Designing a minibinder for an Okeania Hpt domain

This site poses a mixed chemical problem: its helices present oily side chains among acidic, basic and polar ones, so a binder must cover the first without stranding the rest away from water. The target is an Hpt domain-containing protein from an unclassified Okeania, and the binder is a helical 64-residue miniprotein. Every structure and effect described here is computed, not measured.

Target sequence: MGRNNHSQKKTLALQTQQLEKTPSLPSPPPQSQTASSSPPVMVEVIENIRQEVQIEGEADLVTELIDLFIEDTPQQLLAIKEAIDNSATKALKKSAHSLRGSSGNLGVVRLAEISAILEQKAKAGTITKAEAETLFTQLENEFIIAKSVLEELQV

Starting binder: SRKIERIARIYLRLRKVGPIGSLGKFLFNMYVNYFDYDDEDDEEEEEELIEEFLEELDELVEQQ

A model of the two together, with the target as the first chain:
């Protein structure tokens, strides 16, 4: 019953297509994929940026990058919401593309993944308003989570 | 505006370290917020806009 296929048939088909191409991790057995396919933030991406750009004696530059992202993302989310409400597919594609890019650059991978799905479906013309609203709600929830993690990485 | 000045200060610090890689696109996204451009050639046009943006940042920081 809990195994009632919480994962959709589409998810299984996609994973089958990916298996041959992706080098499999050799160690941990894949367990039930309930939540942890990606962390909300890949912290190593942030810490690698810090190591590459940090200058001793100067304030933490990564903190400034995180502040920019946290301050700007609500406006990007609003643009996505308005595009959905207006059925403006071109605006939806552009706003999702922007959020995918900024999220990806900071390792905010769950936001990037959801934004990529939204962008792809908007580009293909295959998204319903109800589906877009579901993805938008996921973006809002994941931003709240990502913000909390990113704030823990600020100095 | 205050946002462009803030981004320029961040850019100046990034430039001291070396090539900024994908952070140039990140700063572009933070400044333009949601840039409206023709999507017929959107990836190539976006790359050109990013380069123009970074050149403008170079000019701003050189005036310091």
């Amino acid at each position: 019953m809990g195994r009632n296929n919480h994962s959709q048939k589409k998810t299984l088909a996609l994973q089958t297509q990916q298996l041959e191409k992706t080098p499999s991790l050799p160690s941990p057995p894949p367990q039930s994929q309930t939540a942890s396919s990606s962390p909300p933030v890949m912290v190593e991406v942030i810490e690698n940026i810090r190591q590459e750009v940090q200058i001793e004696g100067e304030a933490d530059l990564v903190t400034e990058l995180i502040d920019l992202f946290i301050e700007d993302t609500p406006q990007q989310l609003l643009a996505i919401k308005e595009a959905i409400d207006n059925s403006a597919t071109k605006a939806l594609k552009k706003s999702a593309h922007s959020l995918r890019g900024s999220s990806g650059n900071l390792g905010v991978v769950r936001l990037a993944e959801i934004s990529a799905i939204l962008e792809q479906k908007a580009k293909a013309g295959t998204i319903t308003k109800a589906e877009a609203e579901t993805l938008f709600t996921q973006l809002e929830n994941e931003f709240i989570i990502a913000k909390s993690v990113l704030e823990e990485l600020q100095v | 505006s205050r946002k462009i000045e803030r981004i320029a200060r961040i850019y100046l610090r990034l430039r001291k370290v070396g090539p900024i890689g994908s952070l140039g696109k990140f700063l572009f996204n933070m400044y333009v917020n949601y840039f409206d451009y023709d999507d017929e050639d959107d990836e190539e046009e976006e790359e050109e806009l990013i380069e123009e943006f970074l050149e403008e940042l170079d000019e701003l920081v050189e005036q310091q």

Each mutant is made from, and compared with, the parent sequence, meaning the best binder so far. Its substitutions carry forward only if it is predicted to be better.

If the binder takes isoleucine in place of Leu23, tyrosine in place of Phe26, leucine in place of Asp36 and lysine in place of Glu46, does binding go down? Leu23 touches target Ile49 and Leu65; Phe26 nestles among target Leu65, Phe69, Ser102, Asn105 and Leu106. Asp36 grazes target Lys94, and Glu46 hydrogen-bonds to target His97.

Prediction: Yes, sharply. Ile23 loses target Leu65, and positions 36 and 46 disengage. Tyr26 hydrogen-bonds to the target's Leu65 backbone but loses Phe69, suggesting that a hydroxyl fits this oily pocket poorly.

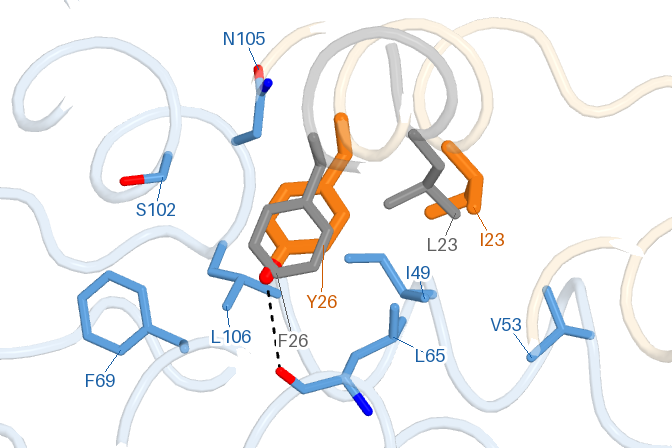
Tyrosine in place of Phe26 and isoleucine in place of Leu23 near target Ile49, Leu65 and Phe69, with old side chains gray, new ones orange and target residues blue. Here and below, any dashes link polar atoms that lie close in one sampled model; the text goes by what most predictions agree on, which may be fewer bonds.

What is the effect of alanine in place of Leu23, phenylalanine in place of Met30, valine in place of Asn33 and glutamate in place of Asp38? Leu23 and Met30 cover oily ground, the latter at target Leu68, Phe69 and Asp72; the others are marginal.

Prediction: Strongly negative. Phe30 adds target Ser102, but Ala23 and Val33 touch nothing steadily. Uncovering target Ile49 and Leu65 probably contributes.

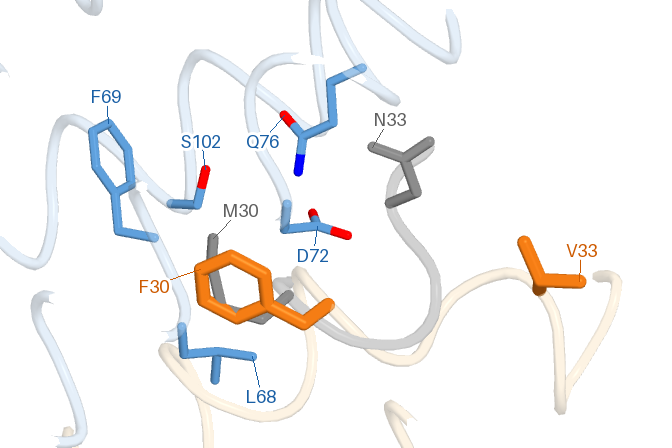
Phenylalanine in place of Met30 and valine in place of Asn33 near target Leu68 and Gln76, the old binder overlaid on the new pose.

Is there a penalty for threonine in place of Asn29 and serine in place of Asp39? Asn29 skims the target around Ser98, and Asp39 forms a salt bridge with target Lys90.

Prediction: None to speak of, and no bonus. Thr29 rests on target Ser98 and the salt bridge disappears, so that bridge seems dispensable.

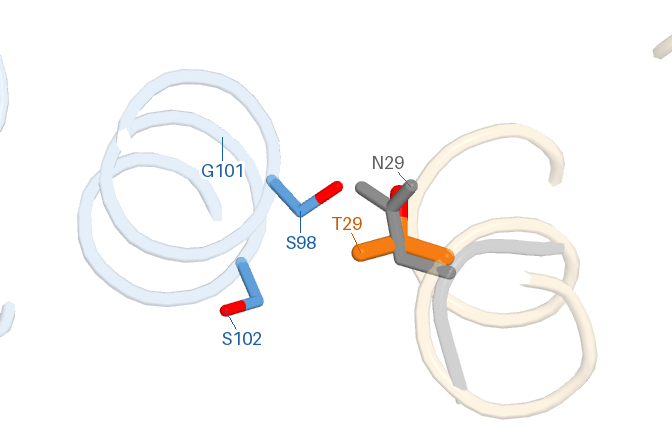
Threonine in place of Asn29 near target Ser98, Gly101 and Ser102.

Is it favourable to put phenylalanine in place of both Arg13 and Leu14, glutamate in place of Val17 and leucine in place of Phe26? Arg13 pairs with target Glu58, Leu14 and Val17 cover target Val53, Ile55 and Leu61, and Phe26 fills its pocket.

Prediction: No, highly unfavourable. The binder shifts. Phe14 reaches more oily surface, but both binder bridges to target Glu58 vanish, Glu17 disengages, and Leu26 retains only target Asn105 and Leu106. Extra bulk apparently cannot repay these losses.

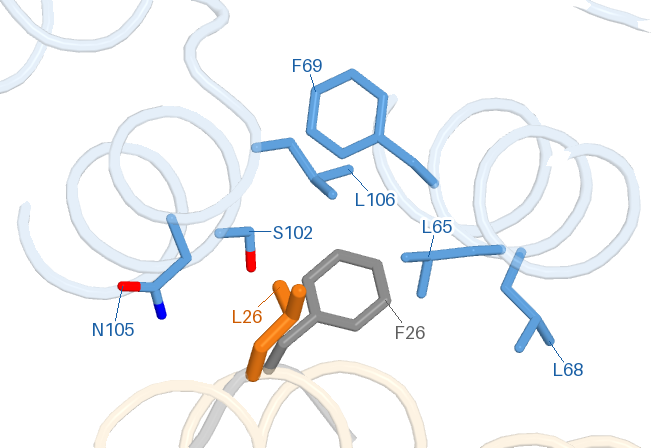
Leucine in place of Phe26 near target Leu65, Phe69 and Leu106.

Is the target held less tightly with proline in place of Ile7 and aspartate in place of Glu46? Ile7, in the first helix, brushes target Leu68; Glu46 bonds to target His97.

Prediction: Yes, far less tightly. Asp46 keeps the bond, but the binder moves and its Lys3 parts from target Asp72. Proline, lacking a backbone hydrogen-bond donor, may distort the helix.

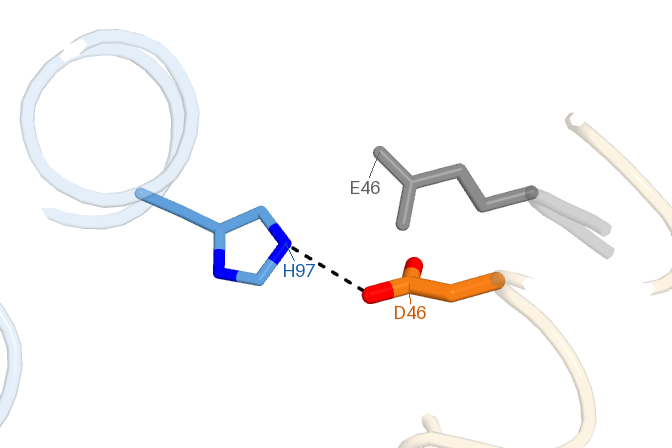
Aspartate in place of Glu46 beside target His97.

Does binding fall with leucine in place of Lys3, glutamate in place of Arg6, proline in place of Val17 and tryptophan in place of Asp39? Lys3, Arg6 and Asp39 pair with target Asp72, Glu71 and Lys90 respectively; Val17 touches target Val53 and Ile55.

Prediction: Yes, steeply, and no reliable binding arrangement emerges. Repulsion between Glu6 and the target's acids is one plausible cause, the proline another.

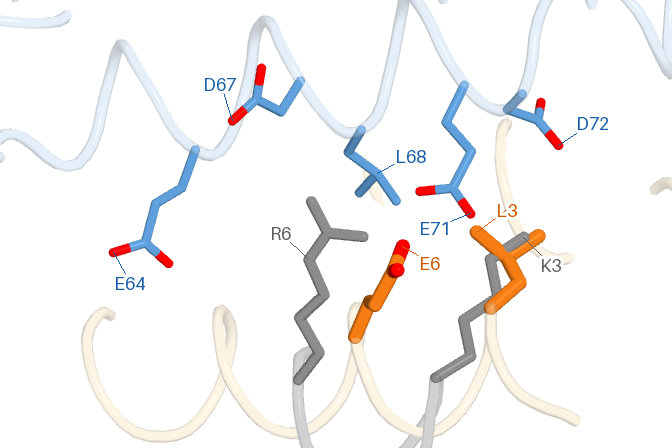
Glutamate in place of Arg6 and leucine in place of Lys3, with target Glu71 and Asp72.

What comes of leucine in place of Ile4, isoleucine in place of Met30, tyrosine in place of Val32 and glycine in place of Asn33? Only Met30 makes firm contact, with target Leu68, Phe69 and Asp72.

Prediction: Little change. Ile30 keeps target Leu68 and Asp72, Gly33 remains marginal, and Leu4 and Tyr32 find no partner. Reaching Phe69 from position 30 seems optional.

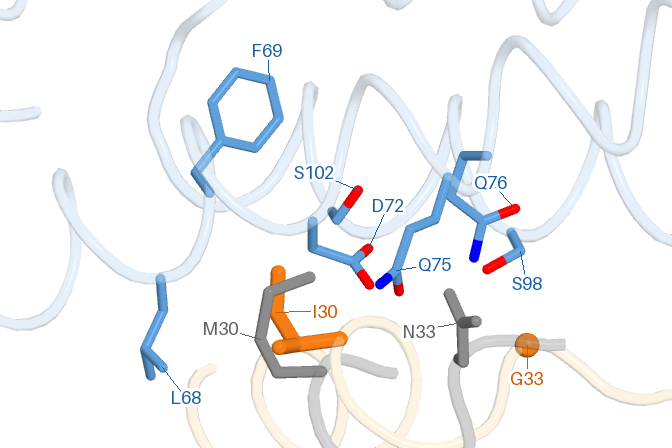
Isoleucine in place of Met30 and glycine in place of Asn33 near target Leu68, Asp72 and Gln76.

Is there any cost to arginine in place of Lys3 and isoleucine in place of Leu23? Lys3 bridges to target Asp72, and Leu23 lies against target Ile49 and Leu65.

Prediction: Yes, a clear one. Both new residues keep those partners, so the contacts do not explain it.

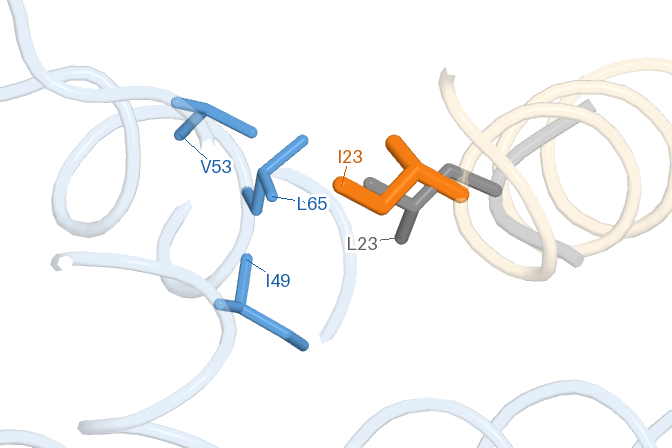
Isoleucine in place of Leu23 near target Ile49, Val53 and Leu65.

Are alanine in place of Asn29 and serine in place of Phe35 favourable? Asn29 only skims target Gln76, Ser98, Gly101 and Ser102, and Phe35 grazes target Lys94.

Prediction: Yes, favourable, and this mutant becomes the parent sequence. The binder shifts, settling Ala29 on target Gly101 and Ser102 and its Tyr34 on target His97 and Ser98; Ser35 stays peripheral. A small side chain facing glycine may let the helices approach closely, though neither substitution is tested alone.

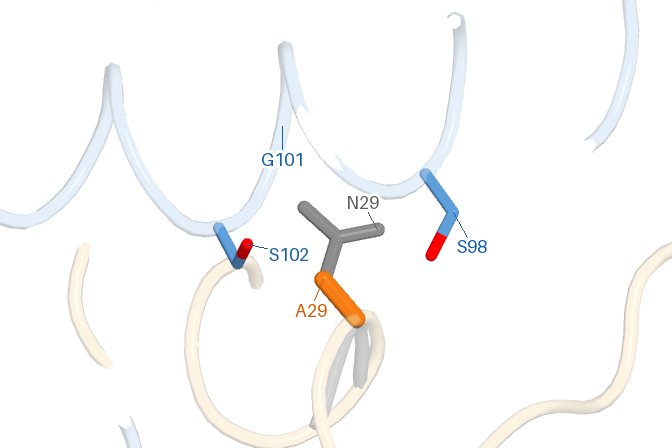
Alanine in place of Asn29 near target Gly101 and Ser102, the old binder overlaid on the new pose.

Does the grip loosen with arginine in place of Ser22, isoleucine in place of Met30, tyrosine in place of Val32 and valine in place of Glu40? Met30 touches target Leu68, Phe69, Asp72 and Ser102; the others make little or no contact.

Prediction: No, it tightens, and all four substitutions join the parent sequence. In a shifted pose, Arg22 lies on target Ile49 and Asn105, Ile30 gives up only Phe69, and Val40 meets target His97. Tyr32 takes over from binder Tyr34 on target His97 and Ser98, also reaching Lys94. Broader coverage probably helps, but Ile30 and Tyr32 appeared earlier without benefit, so context seems to matter.

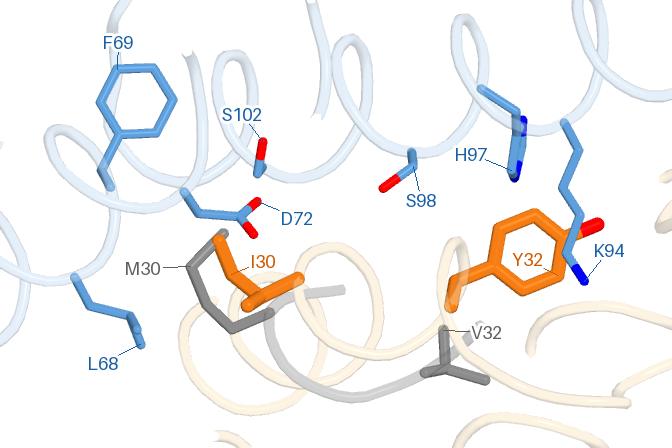
Isoleucine in place of Met30 and tyrosine in place of Val32 near target Leu68, Lys94 and His97.

Does binding drop with proline in place of Lys25 and isoleucine in place of Phe26? Lys25 brushes target Asn105; Phe26 sits against target Leu65, Phe69, Ser102 and Leu106.

Prediction: Yes, greatly. Ile26 reaches only target Asn105 and Leu106, and binder Lys16 loses its partners. An underfilled pocket and a proline-strained helix could both contribute.

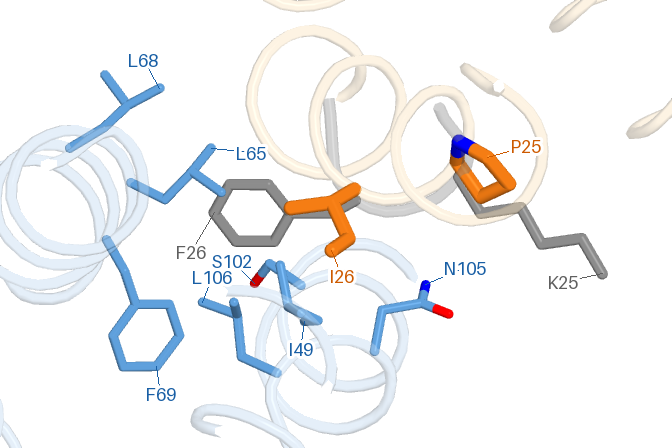
Isoleucine in place of Phe26 and proline in place of Lys25 near target Phe69, Asn105 and Leu106.

What is the effect of tyrosine in place of both Ile10 and Val40, isoleucine in place of Leu27 and glutamine in place of Tyr32? Ile10 touches target Leu68, which Leu27 grazes; Tyr32 and Val40 share target His97.

Prediction: Strongly negative. Tyr10 adds a hydrogen bond to the target's Glu64 backbone, but Gln32 and Tyr40 only skim His97, and binder Lys3 loses target Asp72. Those losses probably outweigh the new bond.

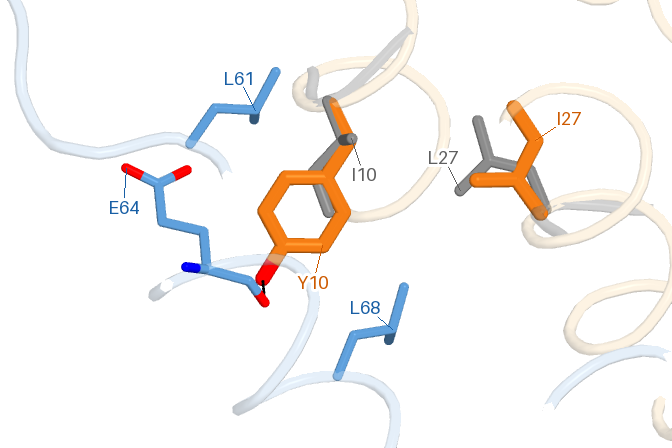
Tyrosine in place of Ile10 and isoleucine in place of Leu27 near target Glu64 and Leu68, the old binder overlaid on the new pose.

Is there a penalty for isoleucine in place of Leu14, aspartate in place of Val17, tyrosine in place of Arg22 and asparagine in place of Tyr32? Leu14 and Val17 cover the target's Val53 patch, Arg22 its Ile49 and Asn105, and Tyr32 its His97 region.

Prediction: Yes, a clear penalty. Tyr22 keeps arginine's partners, while the other replacements barely reach the target. Lost packing is the likely cause, and aspartate is a poor match for an oily patch.

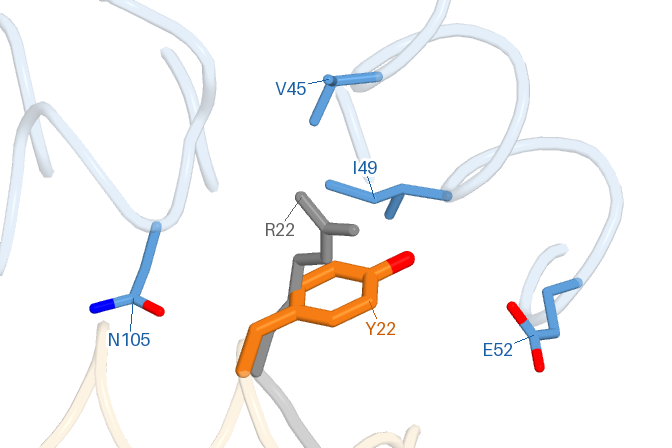
Tyrosine in place of Arg22 near target Ile49 and Asn105.

Is it favourable to put leucine in place of Lys3, methionine in place of both Arg6 and Phe26, and lysine in place of Ala29? Lys3 and Arg6 pair with target Asp72 and Glu71, Phe26 occupies the pocket, and Ala29 faces target Gly101.

Prediction: No, very unfavourable, with no dependable docked structure. Lost charge pairing, a missing ring or crowding by Lys29 could each be responsible.

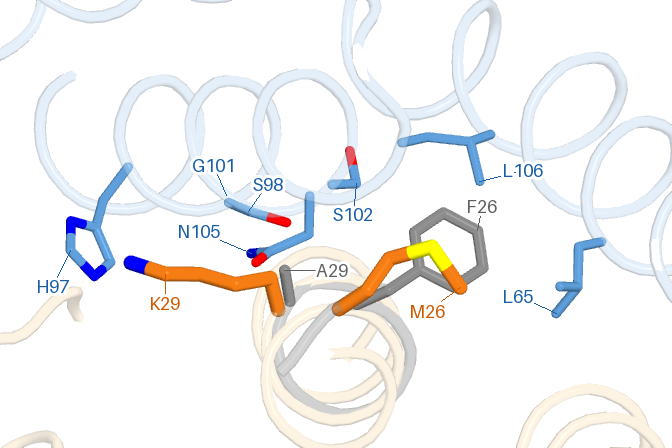
Methionine in place of Phe26 and lysine in place of Ala29 near target Gly101 and Leu106, the mutant overlaid on the earlier pose.

Is the target held less tightly with histidine in place of Arg6, alanine in place of Lys25, tyrosine in place of Phe26 and proline in place of Leu27? Arg6 bridges to target Glu71 and Phe26 fills the pocket; the others make glancing contact.

Prediction: Yes, much less, and the binder's placement is uncertain. Proline may disrupt the helix carrying position 26, while largely neutral histidine is a weak partner for glutamate.

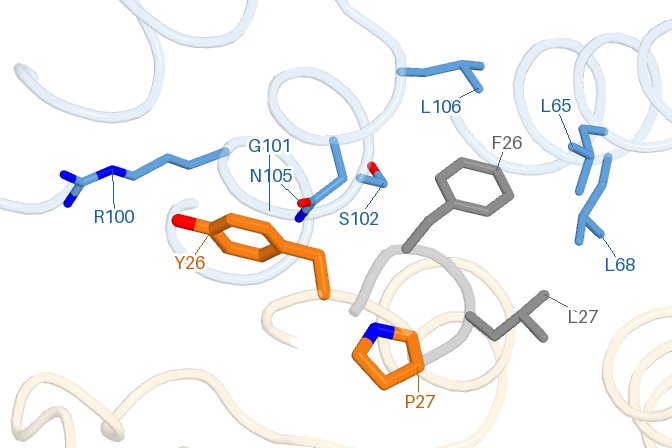
Tyrosine in place of Phe26 and proline in place of Leu27 near target Leu65 and Leu68, the mutant overlaid on the earlier pose.

Does binding go down with asparagine in place of Arg6, alanine in place of Phe26, serine in place of Tyr34 and glutamine in place of Ser35? Arg6 and Phe26 engage target Glu71 and the pocket, Tyr34 hydrogen-bonds to target Asp72 and Gln75, and Ser35's backbone bonds to target Lys94.

Prediction: Yes, clearly. Gln35 keeps the backbone bond, but Asn6 and Ser34 lose their hold and Ala26 touches only target Leu106. New contacts along the binder's first helix may soften the loss.

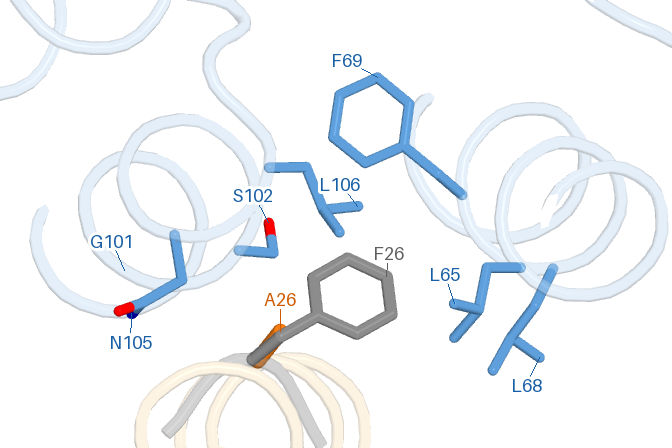
Alanine in place of Phe26 near target Leu65, Phe69 and Leu106.

What comes of glutamate in place of Arg13 and tyrosine in place of Lys16? Both bridge to target Glu58; Arg13 also bonds to the target's Ala59 backbone and touches Leu61, while Lys16 touches target Ile55.

Prediction: A clear decline. Only the contact with target Leu61 survives, suggesting that this acidic loop prefers positive partners.

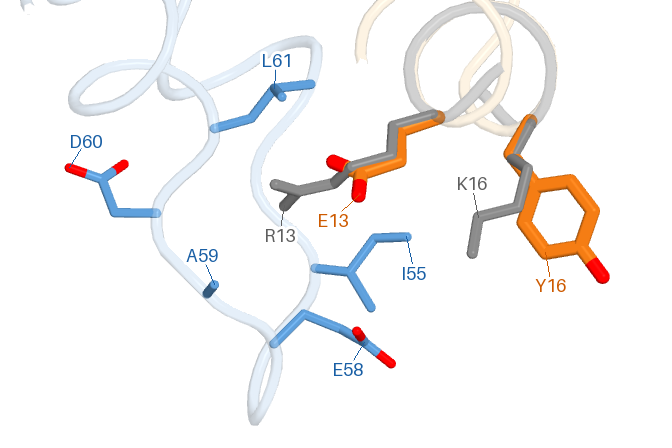
Glutamate in place of Arg13 and tyrosine in place of Lys16 near target Ile55, Glu58 and Leu61.

Is there any cost to tryptophan in place of Arg22, serine in place of Phe26, alanine in place of Ile30 and glutamine in place of Tyr32? These second-helix residues span the target from Ile49 across the pocket to Leu68 and His97.

Prediction: Yes, a heavy one. The binder shifts and Trp22 adds a backbone hydrogen bond with target Asn105, but Ser26 hardly makes contact, Ala30 keeps only target Leu68, and Gln32 disengages. Too little hydrophobic surface probably remains buried.

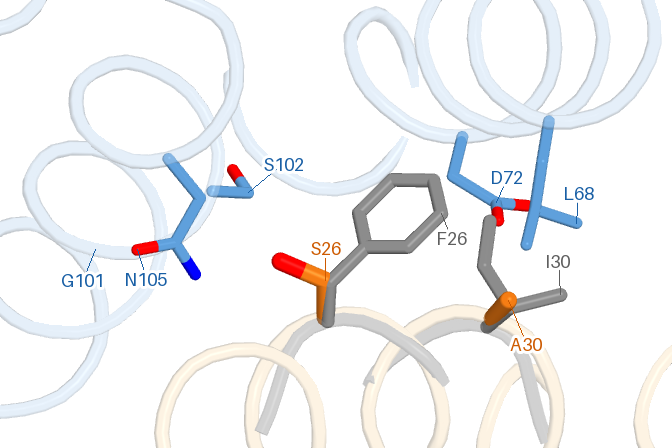
Serine in place of Phe26 and alanine in place of Ile30 near target Leu68 and Ser102, the old binder overlaid on the new pose.

The best design overall, with a confidently predicted interface, is the starting binder carrying Arg22, Ala29, Ile30, Tyr32, Ser35 and Val40.

Final binder: SRKIERIARIYLRLRKVGPIGRLGKFLFAIYYNYSDYDDVDDEEEEEELIEEFLEELDELVEQQ

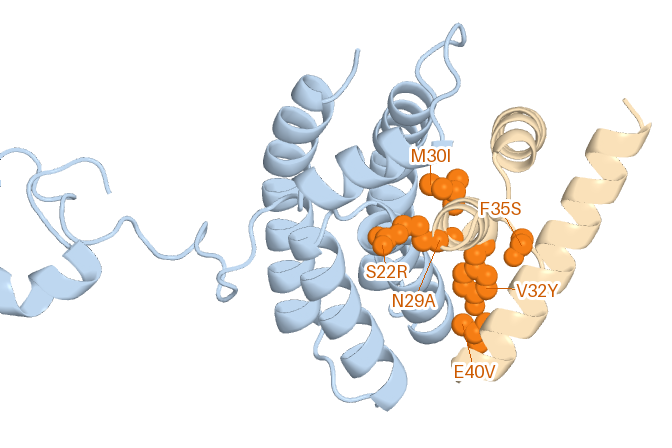
The final complex, with the target pale blue, the binder pale orange and side chains that differ from the start as orange spheres.

The predictions favor a hydrophobic centre with charge-matched edges, though no substitution is tested alone. Binder Phe26 fills the pocket of target Leu65, Phe69, Ser102 and Leu106, and every mutant replacing it is predicted to bind worse. Binder Leu14, Val17 and Leu23 cover the target's oily stretch from Ile49 to Leu65, and Ile10 and either isoleucine or methionine at position 30 cover target Leu68.

At the edges, the predictions favor positive side chains at binder positions 3, 6, 13 and 16, facing target Asp72, Glu71 and Glu58. They also favor small Ala29 against target Gly101, together with Tyr32 and Val40 on target His97 and a long side chain at position 22 across target Ile49 and Asn105. They disfavor prolines within the helices, acids facing the target's acidic or oily patches, and trading packed side chains for an extra hydrogen bond.